# Pairing a minibinder with a strand of an F-box associated domain

A phenylalanine sits in a loop just ahead of a β-strand in the target, an F-box associated domain-containing protein from Caenorhabditis nigoni. A 70-residue minibinder starts out with its first strand paired to that target strand, its helix beside the phenylalanine, and its other strands facing a second loop. All structures here are computed models, and every binding outcome is a prediction drawn from them.

Target: MRCKRCEIPTLIGFLKKWKSGEAFRKLEHLMITVSWQEFDQIMIQNIIGVKYIDAKKQPPTHTLPREFNWDGFRETIPITSHSYVVRESDNRVASIRIEEKVLSFGVWDKTEEEFLRMVK

Starting binder: DNYYYITITRNDDGNKKSIYAIVVLRGDDGYTAYKAVEDDSNGSAFVSFTEIKGDSEFTLEDIFEALEAQ

This is the structural model for those sequences.
Amino acid sequence: MRCKRCEIPTLIGFLKKWKSGEAFRKLEHLMITVSWQEFDQIMIQNIIGVKYIDAKKQPPTHTLPREFNWDGFRETIPITSHSYVVRESDNRVASIRIEEKVLSFGVWDKTEEEFLRMVK
Amino acid sequence: DNYYYITITRNDDGNKKSIYAIVVLRGDDGYTAYKAVEDDSNGSAFVSFTEIKGDSEFTLEDIFEALEAQ
């Protein structure tokens, strides 16, 4: 019998599949809010193998336009984060921000080299 | 109450994007998921939530697997 609740290991498995290129190649933006537990930011970042932009530099902000918005916003919620993940299959980059109860993940149509050139 | 709130943007074919909002409620009997769907039948966009068919063990893994299949 499988676990009856969504847990942090399931989210970690999702991120690993994206990073390996095994799944979720069409994904551009994901935001997950969890009401009953908190993300362990350090543990998740270590398990996934997250990379970091120099803390003194300014990371680019990930946002995408939306055609239809039920909440009045014309864009996805912006992600500005020093943390990023590189997809092993094609070297594409995703910005990742892990907060107490919110994980945000924004996929760039850019290689790591191209992404780092946007850092100021 | 215990829940996940999930928003997803997916690039379907370069010219079209699918946008989902999913609420997963955790109850004593398991999880119930709802998918937000825009309704513009009257020329105005509305958001309604439609229950996603599943068993009592519907999970984030099920959502991610369904997303991949599309």
């Amino acid at each position: 019998m499988r676990c009856k609740r969504c847990e942090i290991p399931t989210l970690i498995g999702f991120l690993k599949k994206w990073k390996s290129g095994e799944a979720f190649r069409k994904l551009e933006h994901l935001m997950i809010t969890v009401s009953w537990q908190e993300f362990d930011q350090i543990m998740i970042q270590n398990i996934i193998g997250v990379k970091y932009i120099d803390a003194k530099k300014q990371p680019p902000t990930h946002t995408l336009p939306r055609e239809f918005n039920w909440d009045g916003f014309r864009e996805t919620i912006p992600i500005t984060s020093h943390s990023y993940v590189v997809r092993e299959s094609d070297n594409r980059v995703a910005s990742i921000r892990i907060e107490e109860k919110v994980l945000s993940f924004g996929v760039w149509d850019k290689t790591e080299e191209e992404f780092l050139r946007m850092v100021k | 109450d215990n829940y996940y709130y999930i928003t997803i943007t997916r690039n379907d074919d370069g010219n079209k994007k699918s946008i989902y909002a999913i609420v997963v409620l955790r109850g004593d009997d398991g999880y119930t998921a709802y998918k937000a769907v825009e309704d513009d039948s009257n020329g105005s966009a509305f958001v309604s939530f439609t229950e996603i068919k599943g068993d009592s063990e519907f999970t984030l893994e099920d959502i991610f697997e369904a997303l991949e299949a599309q």

Each variant is built on the best design so far, the incumbent, and compared with it. Mutations are always in the binder.

## The first strand and its neighbors

What follows from mutating aspartate 1 to serine, isoleucine 19 to leucine and leucine 60 to threonine? Predicted affinity decreases. Originally, Asp1 hydrogen-bonds through its backbone to target Ser35, Ile19 rests on target Arg66, and Leu60, in the helix, grazes target Thr10. The variant cannot be placed reliably, so contacts cannot identify a cause.

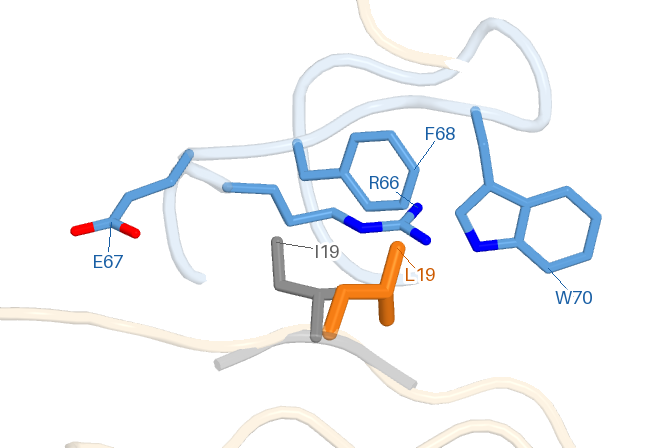
Isoleucine 19 to leucine near target Arg66, Phe68 and Trp70, with the old side chain gray, the new one orange and target residues blue. These views use one predicted model apiece and draw its polar contacts as dashes; the discussion ignores those that don't recur across predictions.

How does tyrosine 4 to leucine fare with leucine 60 to histidine? The pair is predicted to weaken binding. Tyr4 lies against target Val34 and Trp36. Losing its ring could matter, as could putting a polar group at position 60, but the variant's placement is too uncertain to tell.

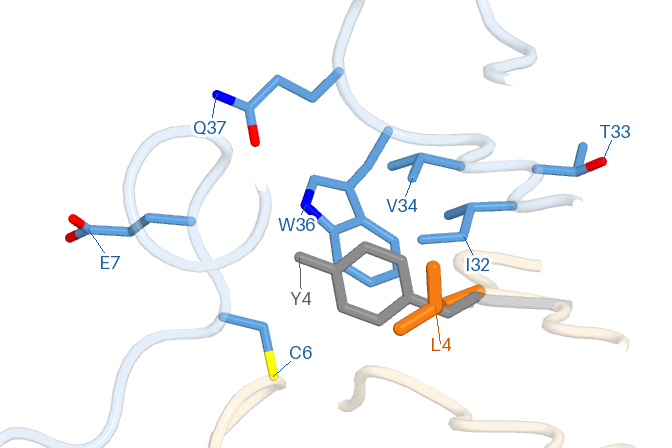
Tyrosine 4 to leucine beside target Val34 and Trp36.

Suppose tyrosine 5 goes to leucine and glutamate 38 to alanine? Predicted affinity falls. Tyr5 pairs with target Thr33 through its backbone, which leucine could also do, while Glu38 in the third strand leans on target Phe68. Shortening that side chain may cost packing, though no dependable model of this complex emerges.

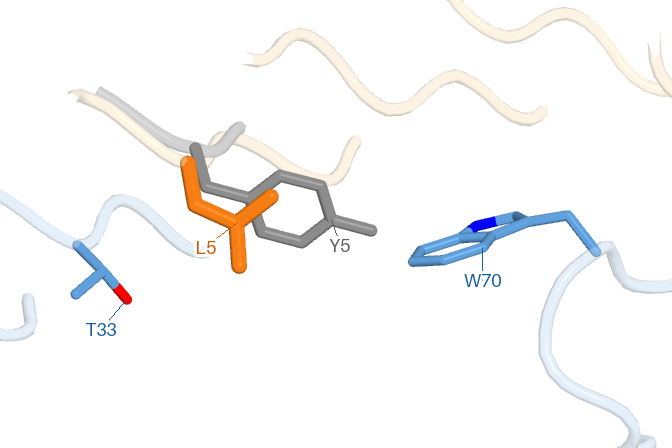
Tyrosine 5 to leucine near target Thr33 and Trp70.

What about aspartate 12 to glutamine with leucine 60 to isoleucine? This combination is predicted to be harmful, and the starting design remains the incumbent. Asp12 only brushes target Lys26, and Leu60 only brushes target Thr10. With the new arrangement unresolved, such light contacts leave the result unexplained.

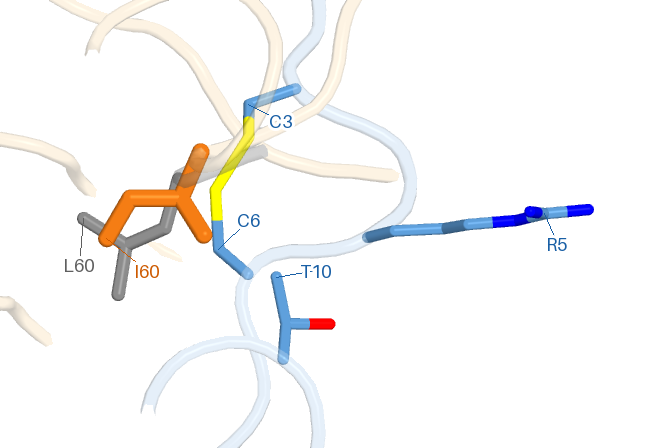
Leucine 60 to isoleucine near target Cys6 and Thr10.

## Around the target's two loops

What happens with threonine 9 to valine, arginine 10 to tryptophan and glutamate 68 to alanine? Predicted affinity increases, and all three mutations enter the incumbent. Val9 keeps the backbone bonds to target Glu28 and His29, and extends its packing from His29 to Glu28 and Leu64. Where Arg10 met only target Lys26, a like charge, Trp10 also covers Phe24 and Leu27. Ala68 still touches target Phe24 but gives up a hydrogen bond to it and a contact with Ala23. Broader nonpolar packing plausibly outweighs those losses, although no mutation is tested alone.

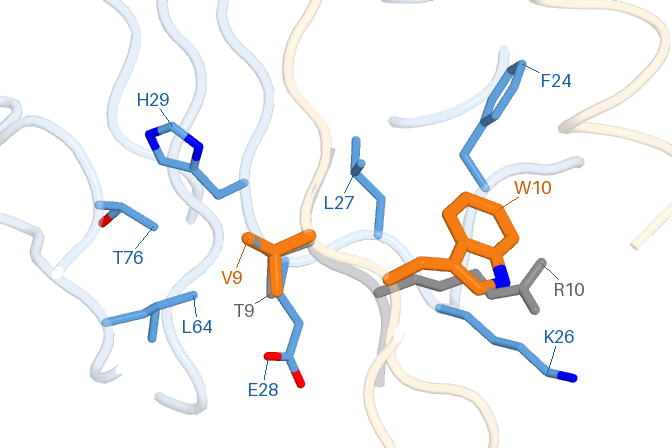
Threonine 9 to valine and arginine 10 to tryptophan among target Phe24, Lys26, Leu27, Glu28, His29 and Leu64.

Now take aspartate 1 to methionine, glutamate 38 to arginine and alanine 68 to leucine: what results? Predicted affinity falls sharply, so none is kept. In the incumbent, Asp1 bonds to target Ser35, Glu38 rests on target Phe68 and Trp70, and Ala68 meets target Phe24. Arginine reverses a charge and leucine could crowd the helix contact, but without a trustworthy placement these remain guesses.

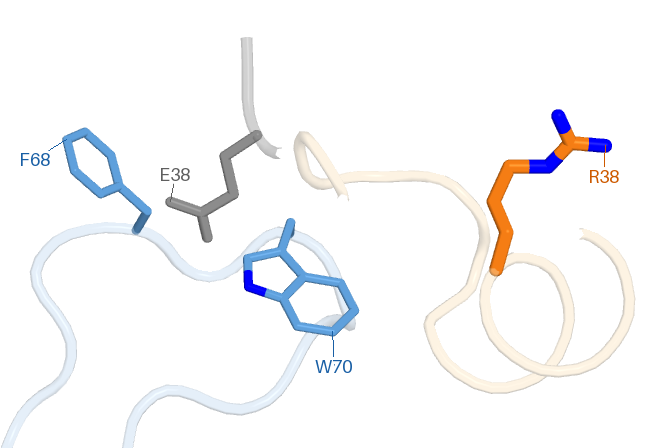
Glutamate 38 to arginine, overlaid on the earlier design's pose, beside target Phe68 and Trp70.

What do tyrosine 5 to lysine and alanine 21 to threonine do together? They are predicted to strengthen binding, and both are carried forward. Lys5 retains the backbone pairing with target Thr33, and binder Tyr3 now packs against that residue. Yet Thr21 loses alanine's contact with target Trp70, and binder Phe64 slips off target Ile32. The contacts offer no clear reason for the gain.

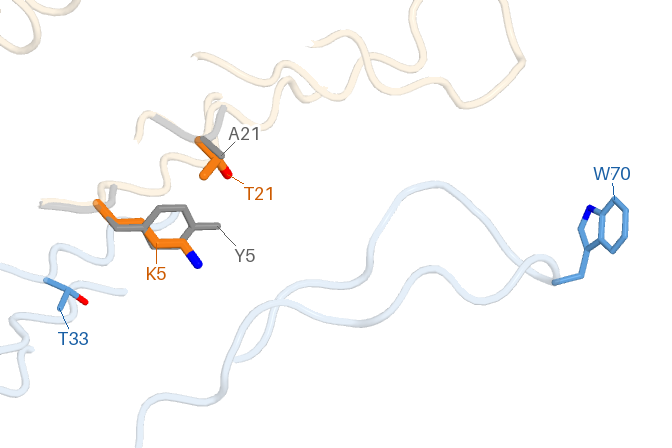
Tyrosine 5 to lysine and alanine 21 to threonine near target Thr33 and Trp70.

How does the single mutation asparagine 11 to tryptophan turn out? Predicted affinity decreases, and Asn11 stays. Both residues pair with the backbone of target Lys26, but asparagine also hydrogen-bonds to target Glu28. Tryptophan trades that bond for added packing on Lys26, and binder Lys17 stops packing against Glu28. This charged spot seems to prefer a small polar partner to a bulky ring.

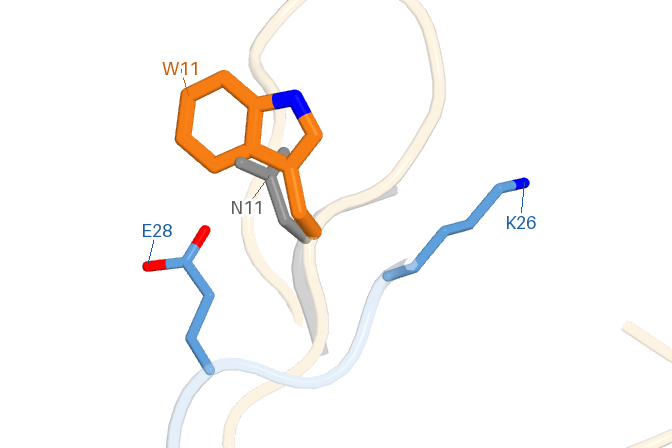
Asparagine 11 to tryptophan beside target Lys26 and Glu28.

What is the effect of tyrosine 3 to arginine, isoleucine 19 to leucine and aspartate 40 to glutamate? The set is predicted to be harmful and is dropped. Arg3 keeps the backbone bonds to target Ser35 but loses tyrosine's packing on Thr33 and Ser35. Leu19 still meets target Arg66. Glu40 gives up packing on target Glu67 and Phe68 while staying near Glu67's negative charge. Either loss of packing could be responsible.

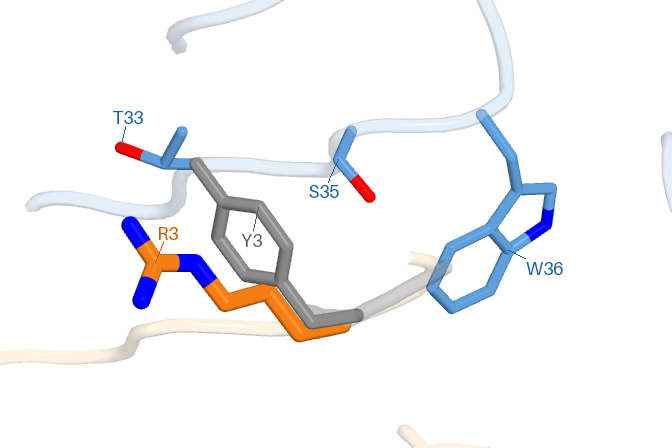
Tyrosine 3 to arginine near target Thr33, Ser35 and Trp36.

Where do lysine 17 to arginine and leucine 67 to phenylalanine lead? Predicted affinity rises, making this variant the incumbent. Arg17 preserves the salt bridge to target Glu28, Phe67 takes over leucine's contact with target Phe24, and binder Phe64 regains target Ile32. Arginine offers more hydrogen-bond donors, and two aromatic rings can pack closely, so either mutation may contribute.

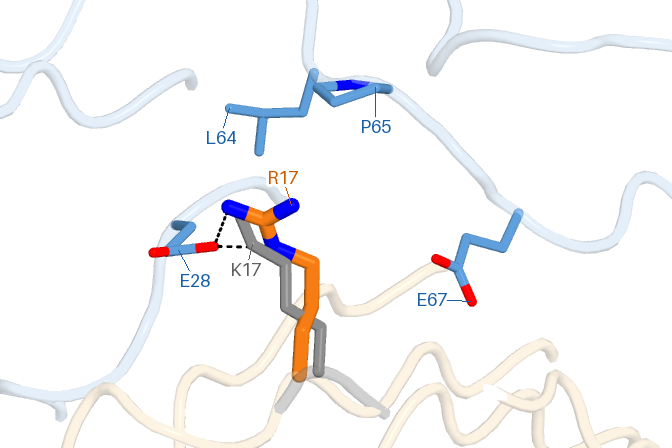
Lysine 17 to arginine near target Glu28, Leu64 and Pro65.

## The face of the helix

What comes of glutamate 57 to histidine with leucine 60 to proline? Predicted affinity decreases steeply, and the incumbent stands. His57 removes a like charge near target Glu7, which would ordinarily be welcome. Pro60, however, keeps only the contact with Glu7 and loses target Ile32, while binder Tyr3 and Ile6 lose packing too. Proline lacks a backbone hydrogen-bond donor and may distort the helix, making it the likelier cause.

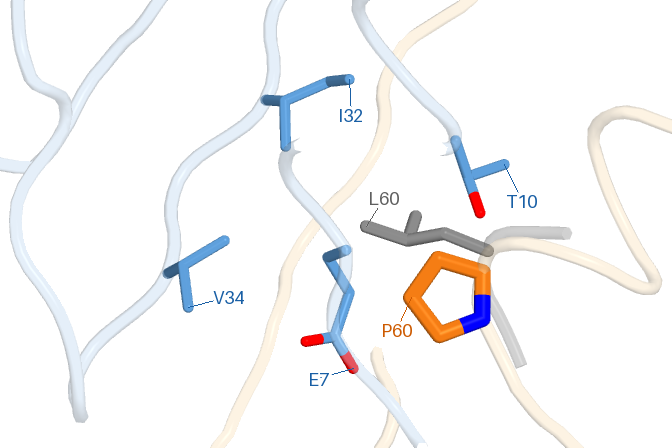
Leucine 60 to proline among target Glu7, Thr10, Ile32 and Val34.

And arginine 17 to glutamine with phenylalanine 64 to valine? These are predicted to weaken binding greatly, and neither is retained. Gln17 swaps the salt bridge with target Glu28 for a hydrogen bond to the backbone of target Pro65. Phe64 spans target Thr10, Leu11, Phe14, Phe24, Leu30 and Ile32, whereas valine reaches only the phenylalanines. Binder Ile6 and Ile8 also lose target Leu30. An underfilled hydrophobic pocket and a missing charge pair probably both count.

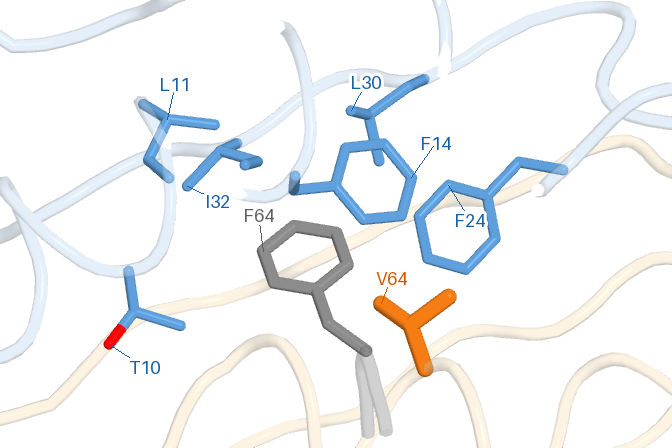
Phenylalanine 64 to valine among target Thr10, Leu11, Phe14, Phe24, Leu30 and Ile32.

## The amino terminus and the outer strands

How does aspartate 1 to serine behave alongside serine 44 to alanine and phenylalanine 49 to leucine? Predicted affinity holds about level, so the incumbent is unchanged. Ser1 loses the backbone bond to target Ser35 and just skims it. Position 44 shifts a faint contact from target Glu67 to Phe68, and neither residue at 49 touches the target consistently here. These peripheral positions appear tolerant.

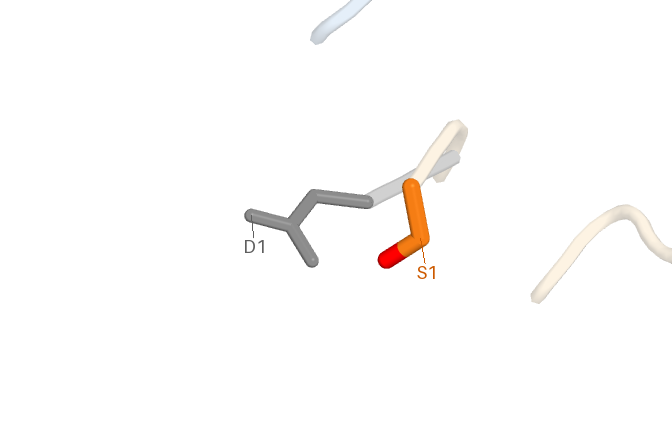
Aspartate 1 to serine, with no target residue close enough to be drawn.

What does aspartate 39 to glutamate do by itself? It is predicted to be helpful and joins the incumbent. Asp39 has no lasting target contact, and the longer Glu39 only just reaches target Phe68. That hardly explains the gain, though glutamate's greater preference for strands might steady the binder's sheet.

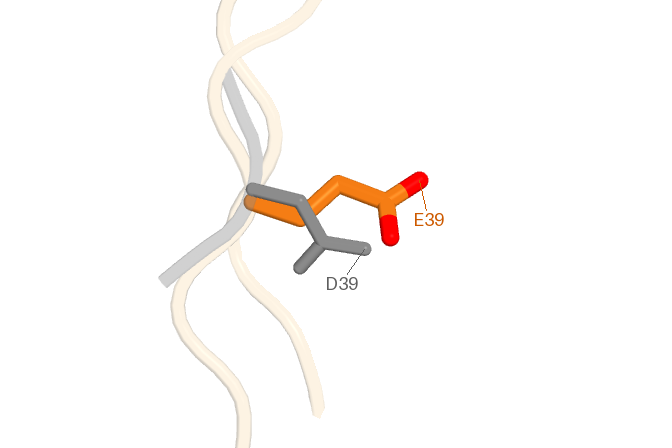
Aspartate 39 to glutamate, with no target residue near enough to show.

Consider tyrosine 3 to tryptophan, tyrosine 4 to phenylalanine and isoleucine 19 to phenylalanine: how do they fare? Predicted affinity increases, and all three are adopted. Trp3 keeps the contacts with target Thr33 and Ser35, and Phe4 those with target Val34 and Trp36, so tyrosine's hydroxyl seems dispensable. Phe19 adds target Thr76 to its contact with Arg66. Binder Glu38 and Asp40 gain hydrogen bonds to the backbones of target Phe68 and Glu67, respectively. Fuller aromatic coverage and a better-seated sheet may share the credit.

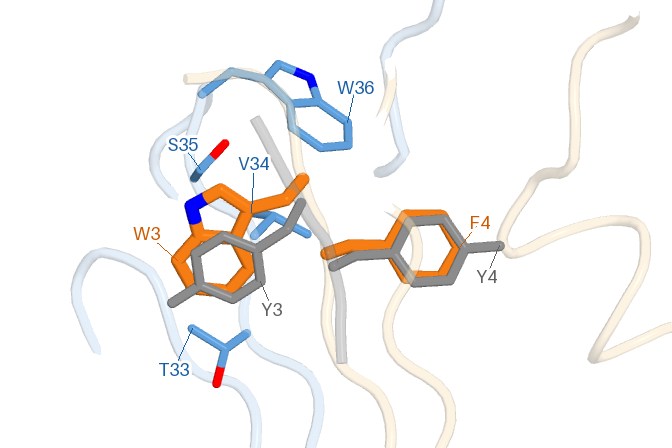
Tyrosine 3 to tryptophan and tyrosine 4 to phenylalanine along target Thr33, Val34, Ser35 and Trp36.

What about asparagine 2 to lysine with valine 23 to isoleucine? The pair is predicted to be harmless but brings no gain, and is left out. Lys2 still rests on target Trp36, and its new proximity to the positive target Arg2 appears tolerable. Position 23 makes no regular target contact before or after.

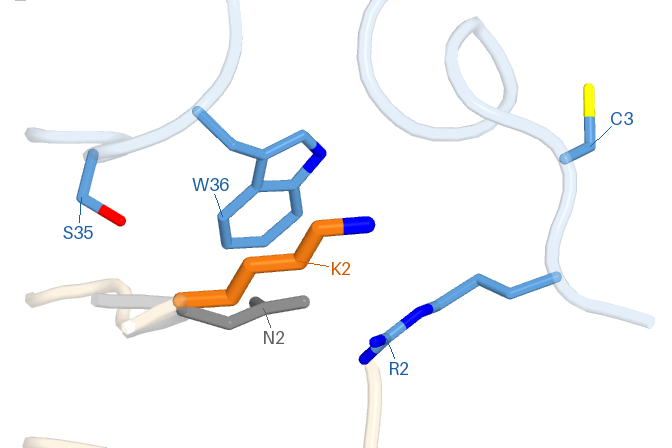
Asparagine 2 to lysine near target Arg2 and Trp36.

## Along the paired strands

What results from isoleucine 6 to alanine with threonine 7 to glutamate? Predicted affinity is essentially unchanged, and the incumbent stays. Ala6 gives up packing on target Leu30 and Ile32, merely grazing Met31 and Ile32, and binder Phe64 loses Ile32 as well. Binder Glu7 keeps the backbone pairing with Met31 and adds packing there, while Leu60 gains target Thr10 and Leu11. The gains may offset the losses.

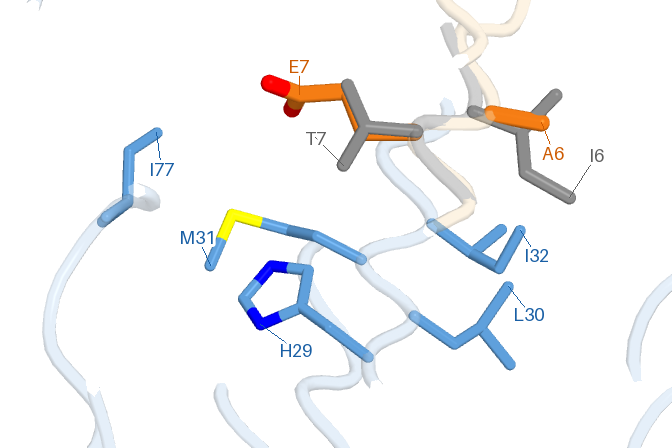
Isoleucine 6 to alanine and threonine 7 to glutamate along target Leu30, Met31 and Ile32.

What if isoleucine 6 to alanine comes instead with aspartate 1 to glutamate and glutamine 70 to asparagine? Predicted affinity falls, and these mutations are discarded. Glu1 keeps the backbone bond to target Ser35, Asn70 makes a faint new contact with target Lys26, and binder Asp62 forms a salt bridge with target Arg2. Positions 6 and 64 lose the same packing as before, now without added packing at 7 and 60, which may explain the difference.

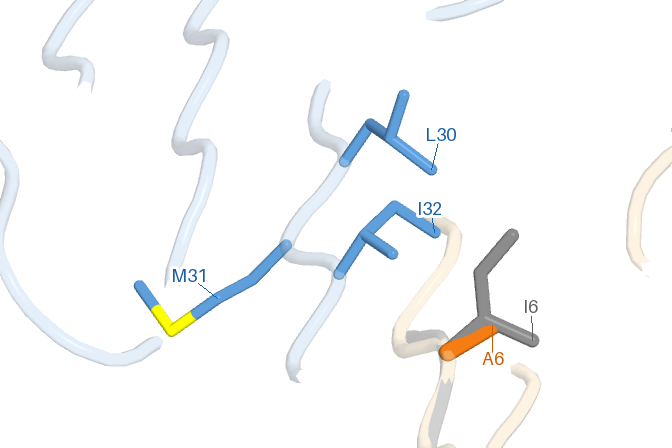
Isoleucine 6 to alanine beside target Leu30, Met31 and Ile32.

How do tryptophan 10 to phenylalanine and phenylalanine 67 to methionine compare with the incumbent? They are predicted to weaken binding and are not kept. Phe10 holds target Lys26 and Leu27 but no longer reaches Phe24. Met67 touches both Phe24 and Leu27, yet binder Phe64 loses Phe24, Ile8 loses target Leu30, and Asp40 loses its bond to target Glu67. The aromatic cluster around Phe24 appears to loosen, though neither mutation can be singled out.

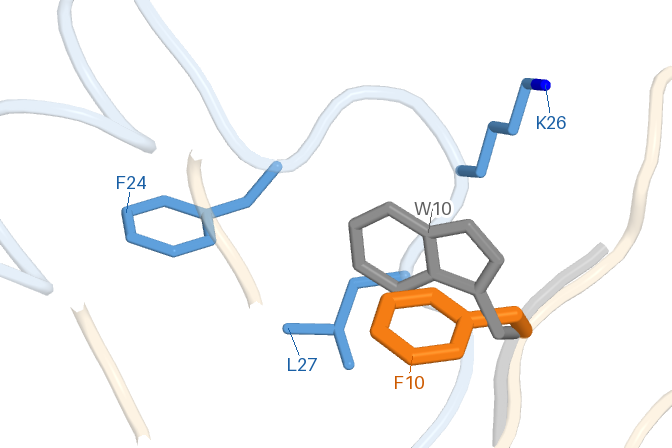
Tryptophan 10 to phenylalanine beside target Phe24, Lys26 and Leu27.

## What the target asks of a binder

The best design is the incumbent that acquired Trp3, Phe4 and Phe19. Its predicted affinity is far above that of the start, and its interface is modeled with confidence.

Final binder: DNWFKITIVWNDDGNKRSFYTIVVLRGDDGYTAYKAVEEDSNGSAFVSFTEIKGDSEFTLEDIFEAFAAQ

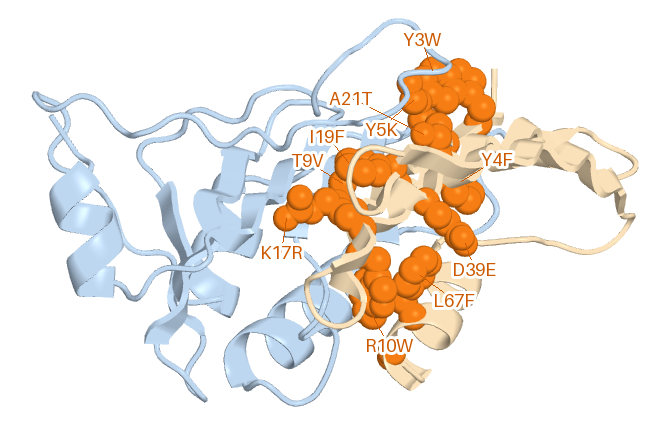
The final complex, with the target pale blue, the binder pale orange and side chains that differ from the start as orange spheres.

The predictions favor a binder strand, positions 3 to 11, whose backbone pairs with the target from Ser35 back to Lys26. Along it they favor aromatics at 3 and 4 near target Thr33 to Trp36, and nonpolar side chains at 6, 8 and 9, although alanine at 6 is tolerated alongside glutamate at 7.

The hydrophobic center is target Phe24, with Phe14, Leu30 and Ile32. The favored arrangement surrounds it with binder Trp10, Phe64 and Phe67, flanked by Leu60 and a small Ala68. Target Glu28 is best served by a hydrogen-bonding Asn11 and a positive residue at 17. Against the target loop from Arg66 to Trp70, the models favor Phe19 and an acidic third strand, with Glu38 forming a salt bridge to Arg66 in the final complex.

The predictions argue against bulk at 11 and, less directly, against proline in the helix, smaller side chains at 10 or 64, and replacing the rings at 3 and 4 or the acid at 38. Most of these preferences come from grouped mutations, so they are better supported as patterns than as effects of single residues.